Student: The target is the prolyl-tRNA synthetase associated domain-containing protein from Alcaligenes, or perhaps one domain of it. The binder is a minibinder of 89 residues. Here are the two starting sequences.
Target: MMFDTHPIAPHEWQSVYGFKEWTQETLLAYLNQAGIRFELVSHAAVFTMADSAELSIALSGRRCKNLLLRDKKSRVFFLVVLAPETSIDLAALGQLMGAGRLSLCPAEQMYELLHVMSGALSPFALIGDAQAHKVRLLWDASLSGEDLFLFHPLRNTATVSISQENFSQFLALTGHLMETLAIPSRPHPVSA
Starting binder: MSDELLTLKEALKYLKERVKDLDVKPFPEPYKNKDGEAMFNLTLIRYDENGNMKYTSTDFPAKEIDDEAYVTKDELDKVFESALEKLYQ

In silico complex, binder last:
């Protein structure tokens, strides 16, 4: 047995080490000490499709699209995780959630809220929301049954492969509910 | 050499000094194992020349006094040196 059966909350751990903003290093140290298993690959920042394709060969897991949405008045924030090929229907999602019109959260507000740059957004960013709980996690039903996921650990120069079970442990520690639903999508062009 | 007992805060301060000139970040953490025994974990993290993160995770016994975990400086030094060697393996 390597870890406490009751790992400390992210904000308590953060207080021990005296830092304000989570980084790749503090996130990964926290996951390790909380007994959350993962695999990690460091790589150059993903700016080209060739770099992304090469990474895909090196790691097992489901690639996901991660979007941070807000309503018009910035009262509600959703982190939406869905298949990369899905074109989200923001109007339909806003109606479904009773939130009105949704739009992508601007990069400056995303950083203020989660301390992450847009290219590195993933559910791991919720560790920065572990006390305030301003962000709801919406999980597309099409991802149900997947065992392994690929997420950036707060920087776009690394990728983590994490099991559903270990990811659920992470969410339990941050205090976020995985809200699973059929995320509304726009029809794709009728060409196939 | 030293039987000095270090709290978590003191251990962290000591380790930060030990890694001051190294590209290594230390994360000591006390916990209790399934048998209720006080333990420490030491996690060390570095990046190699290619930017790949490397880390070690070592668990070792702690001394519990009044619901706080302590480690001797000698034991911490021993664990740190062993972990550092593994980190560069």
């Amino acid at each position: 047995m390597m870890f406490d059966t009751h790992p400390i909350a992210p904000h308590e751990w953060q207080s021990v080490y005296g830092f304000k903003e989570w980084t790749q290093e503090t996130l990964l140290a926290y996951l390790n000490q909380a007994g959350i298993r993962f695999e990690l690959v460091s790589h150059a920042a993903v700016f080209t499709m060739a770099d992304s394709a090469e990474l895909s060969i090196a790691l097992s897991g489901r690639r996901c699209k991660n979007l941070l949405l807000r309503d018009k008045k910035s009262r509600v924030f959703f982190l939406v995780v869905l298949a990369p090929e899905t074109s989200i229907d923001l109007a339909a999602l806003g109606q479904l959630m009773g939130a009105g019109r949704l739009s992508l959260c601007p990069a400056e507000q995303m950083y203020e809220l989660l301390h992450v740059m847009s290219g590195a957004l993933s559910p791991f960013a919720l560790i920065g929301d572990a006390q305030a709980h301003k962000v709801r996690l919406l999980w597309d039903a099409s991802l149900s049954g997947e065992d392994l996921f690929l997420f950036h650990p707060l920087r776009n120069t690394a990728t983590v492969s994490i099991s559903q079970e270990n990811f659920s442990q992470f969410l339990a520690l941050t205090g976020h509910l995985m809200e699973t639903l059929a995320i509304p999508s726009r029809p794709h062009p009728v060409s196939a | 050499m030293s039987d000095e007992l270090l709290t978590l805060k003191e251990a962290l301060k000591y380790l930060k000094e030990r890694v001051k000139d190294l590209d290594v970040k230390p994360f000591p953490e006390p916990y209790k194992n399934k048998d209720g025994e006080a333990m420490f974990n030491l996690t060390l993290i570095r990046y190699d020349e290619n930017g790949n993160m490397k880390y070690t995770s070592t668990d070792f016994p702690a001394k519990e006094i009044d619901d706080e975990a302590y480690v001797t400086k000698d034991e911490l030094d021993k664990v740190f040196e062993s972990a550092l060697e593994k980190l560069y393996q």
Where on the target does the binder sit?

Tutor: Mostly against target helices, at W13, V16, Y17, Q24, E25, T26, L28, A29, N32 and Q33. Around them lie strand residues L40, S42 and A158 and the loop M2 to T5. The site is thus largely greasy, with polar groups and one acid, E25, among them. The binder covers it with helix 1 and strands 1 to 3. All structures and effects discussed here are computed, the effects from scores of the modelled interface; none comes from an experiment. Each design is compared with the parent sequence, the best so far, and its mutations are kept only if it is predicted to do better.

Student: Take L8Y/Y31K/N41H/Y55R first. L8 is on helix 1, and the others are on strands 1, 2 and 3.

Tutor: This design is predicted to bind worse, so the parent sequence stands. In the parent, L8 packs against the target's V16 and N41 hydrogen-bonds to its Q33, while Y31 and Y55 make only light contacts. The model of the new design is too uncertain to show what replaces them. Two of the mutations put positive charge where an aromatic ring had been, which may not suit the site, but four changes together can't be told apart.

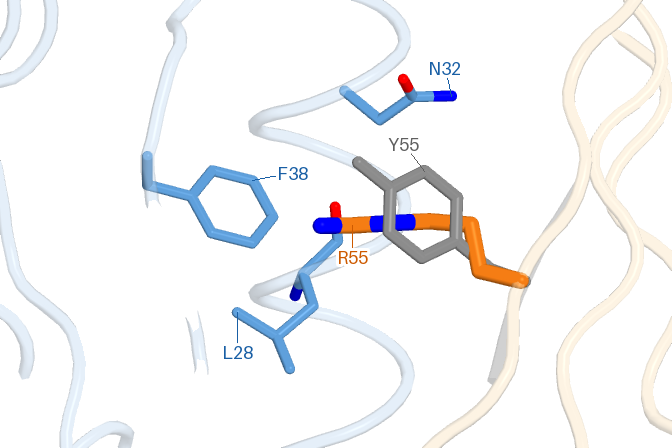
Y55R on binder strand 3, laid onto the earlier design's pose, with the old side chain gray, the new one orange and target residues L28, N32 and F38 blue. Throughout, dashed lines are the polar contacts of just the one model drawn; some don't hold up in repeat predictions, and the text doesn't count them.

Student: What about K16L/Y31W? K16 is on helix 1 and lightly touches the target's Y17; Y31 grazes F3 and D4.

Tutor: The pair is predicted to impair binding, and neither mutation is kept. Both replaced side chains had only slight contacts, and the new complex isn't modelled with enough confidence to read others. Tryptophan is bulkier than tyrosine and may fit poorly beside the loop, though K16L could equally be at fault.

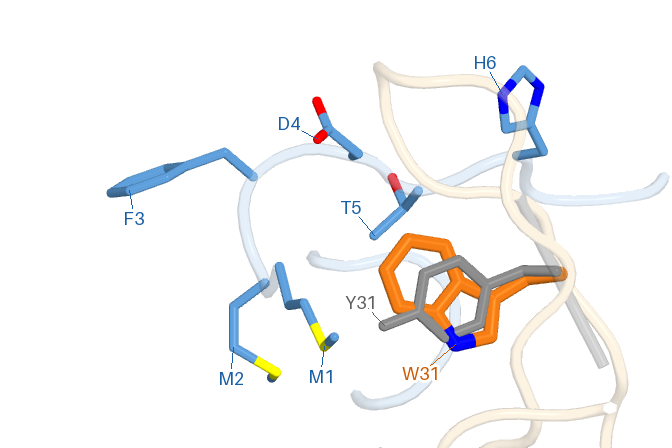
Y31W on binder strand 1, near target residues M1 to H6.

Student: Next is R18L/Y55Q/D59S/K73E, which is spread over helix 1, strand 3 and helix 2.

Tutor: Predicted to be deleterious, so the parent sequence is unchanged. Only Y55 touched the target at all, brushing N32 and F38; R18, D59 and K73 had no steady contact. The contacts therefore don't explain the result, and the new pose is too doubtful to help.

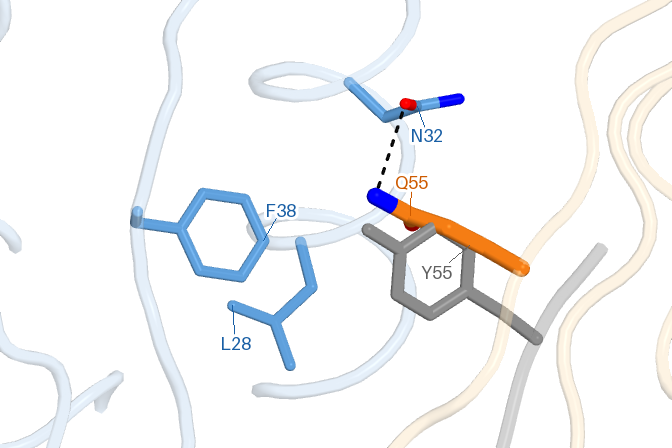
Y55Q on binder strand 3, near target residues L28, N32 and F38.

Student: Now P28L/N41Q. What do those two residues do in the parent?

Tutor: P28, on strand 1, packs against the target's Y17 and hydrogen-bonds to it through its backbone. N41, on strand 2, hydrogen-bonds to Q33. With both replaced, the design is predicted to bind worse and is dropped. Glutamine keeps asparagine's amide but is longer, so it may not reach Q33 in the same way. That is only an inference, since the model gives no reliable view of either new side chain.

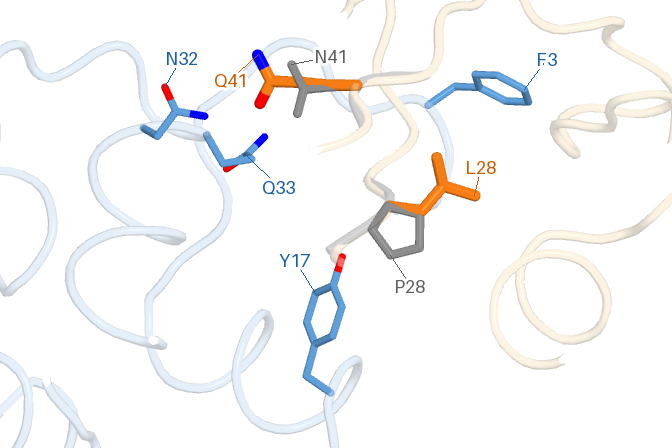
P28L and N41Q on binder strands 1 and 2, near target residues F3, Y17, N32 and Q33.

Student: L12Q is a single mutation on helix 1, where L12 packs against the target's Y17.

Tutor: It is predicted to impair binding, and here the effect belongs to one residue. Glutamine is about as long as leucine but polar, so the likely cost is a greasy contact with Y17's ring. The mutant's own contacts can't be read with confidence. L12 stays.

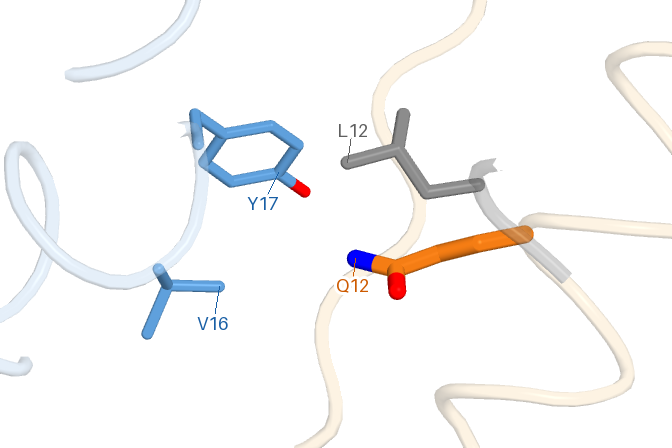
L12Q on binder helix 1, near target residues V16 and Y17.

Student: And K25R/F27Q/Y31V/Y55L, with three changes on strand 1 and one on strand 3?

Tutor: Worse again, by prediction, and nothing is carried forward. F27 is the hub of the parent interface: it packs against the target's W13, Y17, T26 and A29, and its backbone hydrogen-bonds to Q33. K25 forms a salt bridge with E25. Putting a polar glutamine among those greasy neighbours probably hurts, but the design doesn't separate F27Q from the other three, and its pose is unclear.

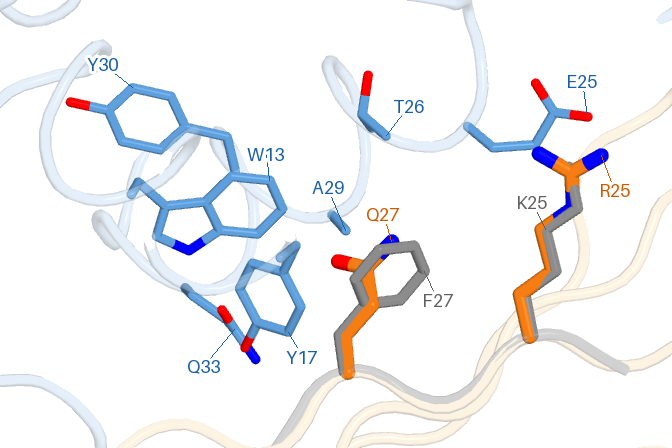
K25R and F27Q on binder strand 1, laid onto the earlier design's pose, near target residues W13, Y17, E25, T26, A29, Y30 and Q33.

Student: Then Y31F/K32R/Y55M/D67G. D67 is in a loop and has no steady contact in the parent.

Tutor: This design is predicted to bind better, and all four mutations enter the parent sequence. R32 now packs against the target's F3, D4 and T5, with a backbone-to-backbone hydrogen bond to D4, where K32 only grazed them. M55 packs on N32, G67 lightly touches F3, and T43 gains packing on A29. F31 touches the loop as lightly as Y31 did. Arginine's positive charge beside the acidic D4 may help, but the gain belongs to the set.

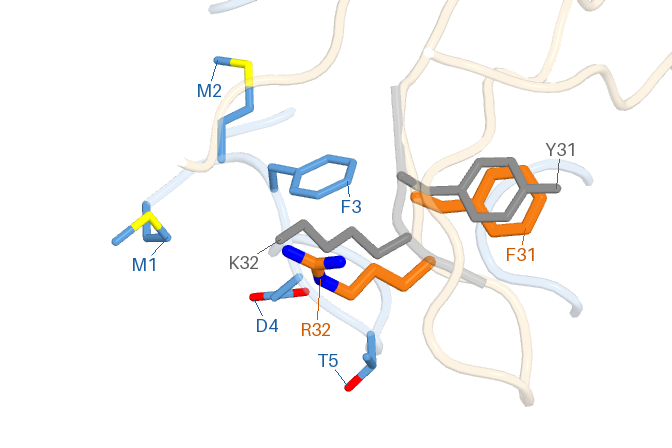
Y31F and K32R on binder strand 1, near target residues M1 to T5.

Student: With that as the parent, what does K25E do?

Tutor: It is predicted to be deleterious, so K25 remains. The lysine pairs with the target's E25, and glutamate would set two negative charges against each other. Repulsion is the natural inference, even though the mutant's pose is not firmly predicted.

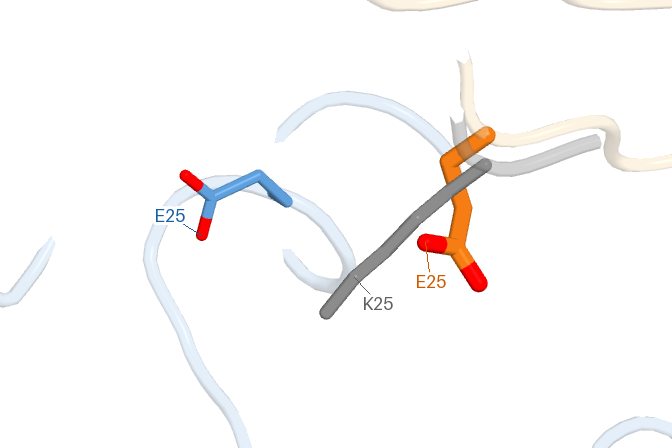
K25E on binder strand 1, near target residue E25.

Student: F31V/N41H changes one residue at the edge and one that hydrogen-bonds to the target's Q33.

Tutor: Binding is predicted to be much worse, and the parent keeps F31 and N41. Valine is smaller than phenylalanine and has no ring, while histidine differs from asparagine in shape and chemistry. Either could matter; the combination doesn't say which, and no dependable contacts can be read for it.

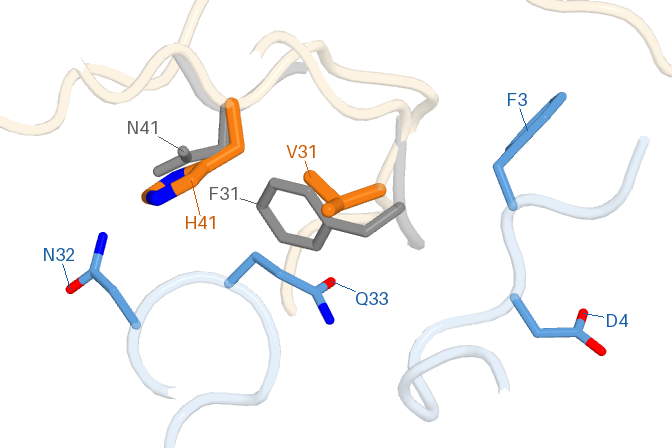
F31V and N41H on binder strands 1 and 2, near target residues F3, D4, N32 and Q33.

Student: K25R on its own keeps the positive charge facing E25.

Tutor: Yet it is predicted to be strongly deleterious, and it is rejected. Charge alone would suggest a mild swap, so something beyond charge must count here. The contacts don't show what, because the arginine has no reliably modelled position.

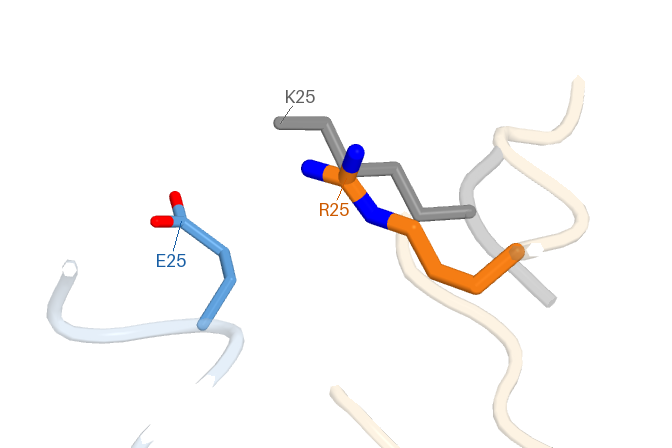
K25R on binder strand 1, near target residue E25.

Student: F27M/N52Q keeps a greasy side chain at the hub. N52, on strand 3, packs on the target's S42.

Tutor: The design is predicted to bind far worse, and both parent residues stay. Methionine is nonpolar but lacks the aromatic ring that F27 places among W13, Y17, T26 and A29, so the ring itself may matter. N52Q came along, however, and the uncertain pose doesn't divide the blame.

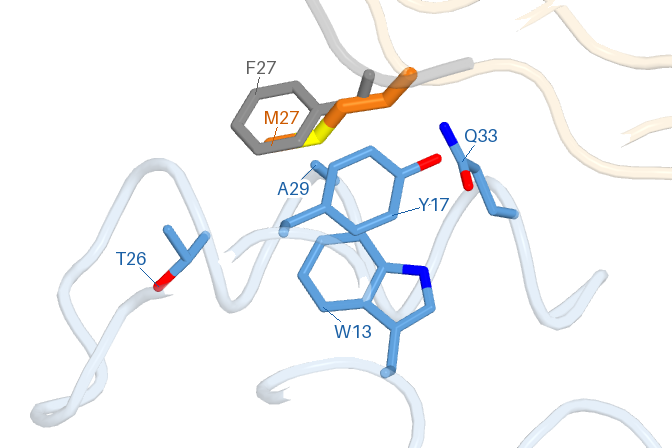
F27M on binder strand 1, near target residues W13, Y17, T26, A29 and Q33.

Student: T43F is another single mutation. T43, on strand 2, packs on the target's A29 and hydrogen-bonds to N32.

Tutor: It is predicted to improve binding greatly, and F43 joins the parent sequence. The ring packs against L28, A29 and N32, so greasy contact replaces the threonine's hydrogen bond. Nearby, N41 switches its hydrogen bond from Q33 to N32, and E29 adds one to Y17. L8's packing on V16 and F27's backbone bond to Q33 disappear. The larger nonpolar surface probably outweighs those losses.

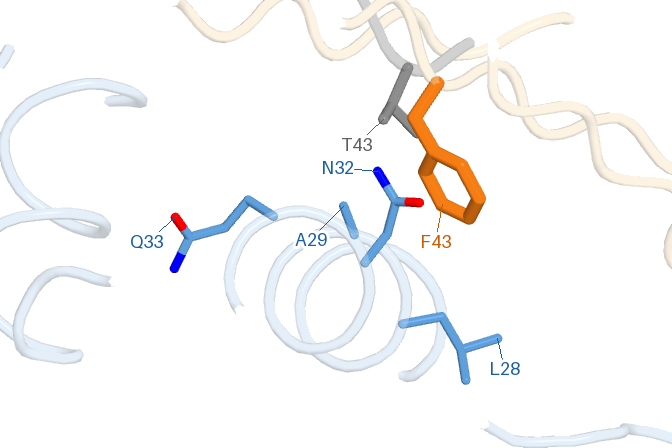
T43F on binder strand 2, near target residues L28, A29, N32 and Q33.

Student: P28Y puts an aromatic residue beside the target's Y17.

Tutor: It is predicted to bind worse, so P28 stays. The backbone hydrogen bond to Y17 survives, but the packing against Y17 is lost. The bulkier tyrosine apparently doesn't replace proline's snug contact.

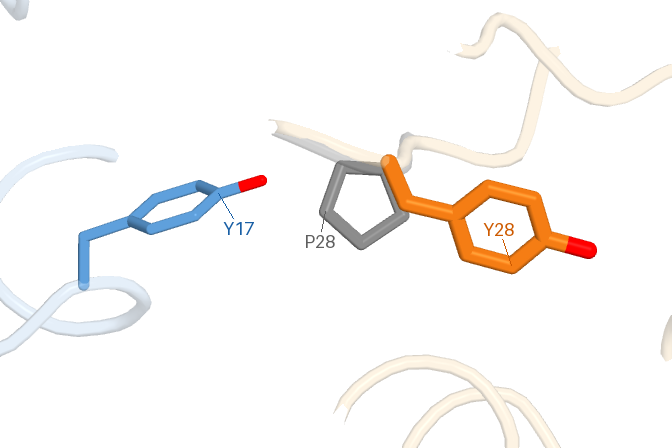
P28Y on binder strand 1, near target residue Y17.

Student: In E29A/M53L, E29 hydrogen-bonds to the target's W13 and Y17 and packs on Q33, while M53 packs on Q24, L28 and L40.

Tutor: The pair is predicted to be beneficial, and both mutations are carried forward. A29 gives up the two hydrogen bonds but still packs on Q33. L53 keeps its packing on Q24 and L40 and its backbone hydrogen bond to S42. Contact with L28 passes to I45, and L8 packs on V16 again. Removing a charge from a largely greasy site may help, though the two mutations weren't separated.

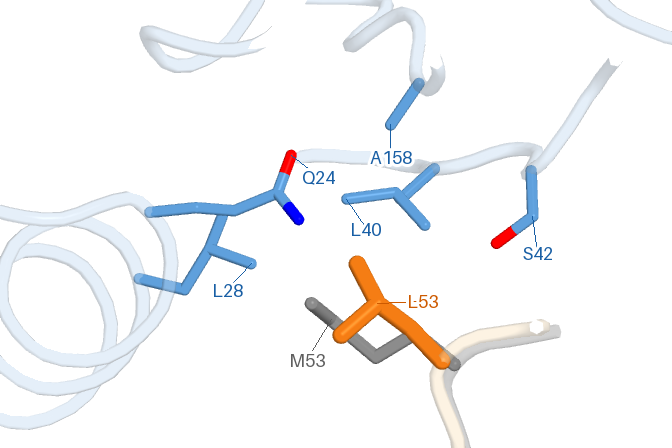
M53L on binder strand 3, near target residues Q24, L28, L40, S42 and A158.

Student: L8D/M39S swaps two nonpolar residues for polar ones. M39, on strand 2, has no steady contact.

Tutor: It is predicted to be neutral, so the parent sequence is left as it is. D8 loses the packing on the target's V16, while F27 regains its backbone hydrogen bond to Q33. The L8 contact therefore seems to contribute little.

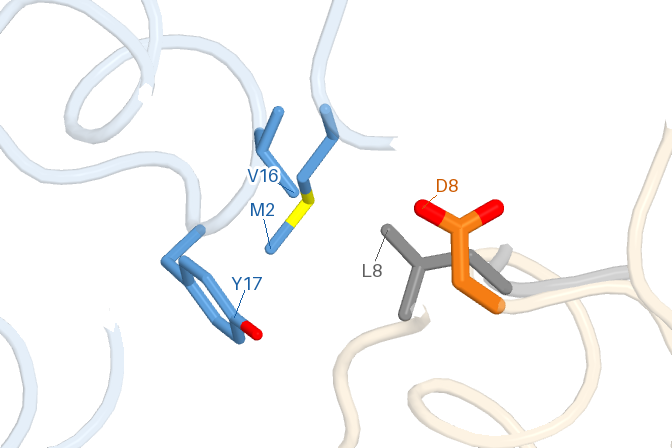
L8D on binder helix 1, near target residues M2, V16 and Y17.

Student: And K25M/F31Y/F43T/M55Y, which returns three positions to their starting residues?

Tutor: This design is predicted to bind far worse, and none of it is kept. T43 again packs on A29 and hydrogen-bonds to N32 and Q33, but the ring's packing on L28 is gone. Y55 only brushes N32 and F38, where M55 packed on L28. M25 still packs on the target's E25, without a positive charge to offer it. Losing F43 is a likely contributor, given what T43F did alone, but the four effects are mixed.

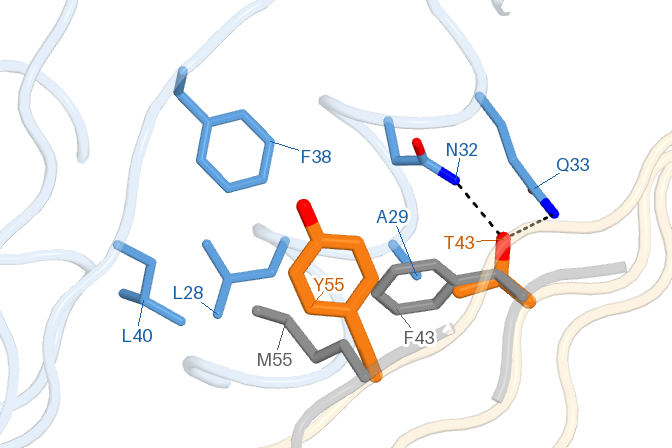
F43T and M55Y on binder strands 2 and 3, near target residues L28, A29, N32, Q33, F38 and L40.

Student: So which sequence is the overall best?

Tutor: The parent sequence as it stood after E29A/M53L. It carries Y31F, K32R, Y55M, D67G, T43F, E29A and M53L, and is predicted to bind far better than the starting design.
Final binder: MSDELLTLKEALKYLKERVKDLDVKPFPAPFRNKDGEAMFNLFLIRYDENGNLKMTSTDFPAKEIDGEAYVTKDELDKVFESALEKLYQ

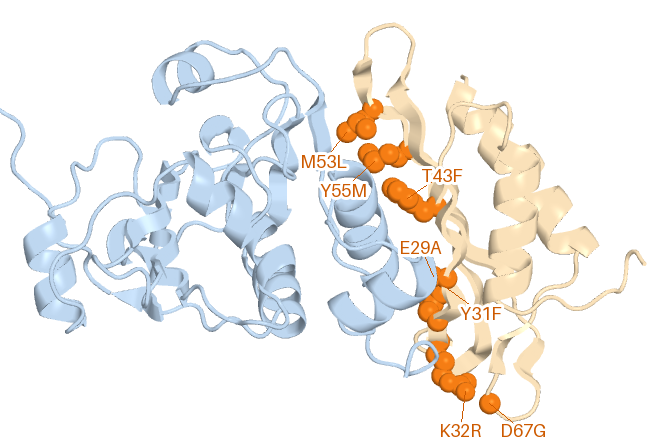
The whole final complex, with the target pale blue, the binder pale orange and the side chains that differ from the start shown as orange spheres.

Student: What does this target want from a binder?

Tutor: The predictions favor a greasy centre. Position 43 wants a large aromatic side chain against L28, A29 and N32; that is the clearest lesson, because T43F was tested alone. Position 12 favors leucine over glutamine beside Y17. Position 27 appears to want phenylalanine among W13, Y17, T26 and A29, since designs with glutamine or methionine there did worse, though always with other changes.

Keep lysine at 25, facing E25: glutamate and even arginine are each predicted to hurt alone. Keep proline at 28, where tyrosine alone did worse and leucine did so in a pair. Asparagine at 41, which hydrogen-bonds to N32 in the final design, is also worth keeping, as designs with histidine or glutamine fared worse, again in company.

At the edges the evidence is looser. Phenylalanine at 31, arginine at 32 near F3 and T5, and methionine at 55 on L28 belong to the favored sequence, as do alanine at 29 and leucine at 53, but none was isolated. Position 8 looks tolerant. Above all, avoid trading the central nonpolar contacts for polar ones, and don't assume that a similar side chain will do the same job.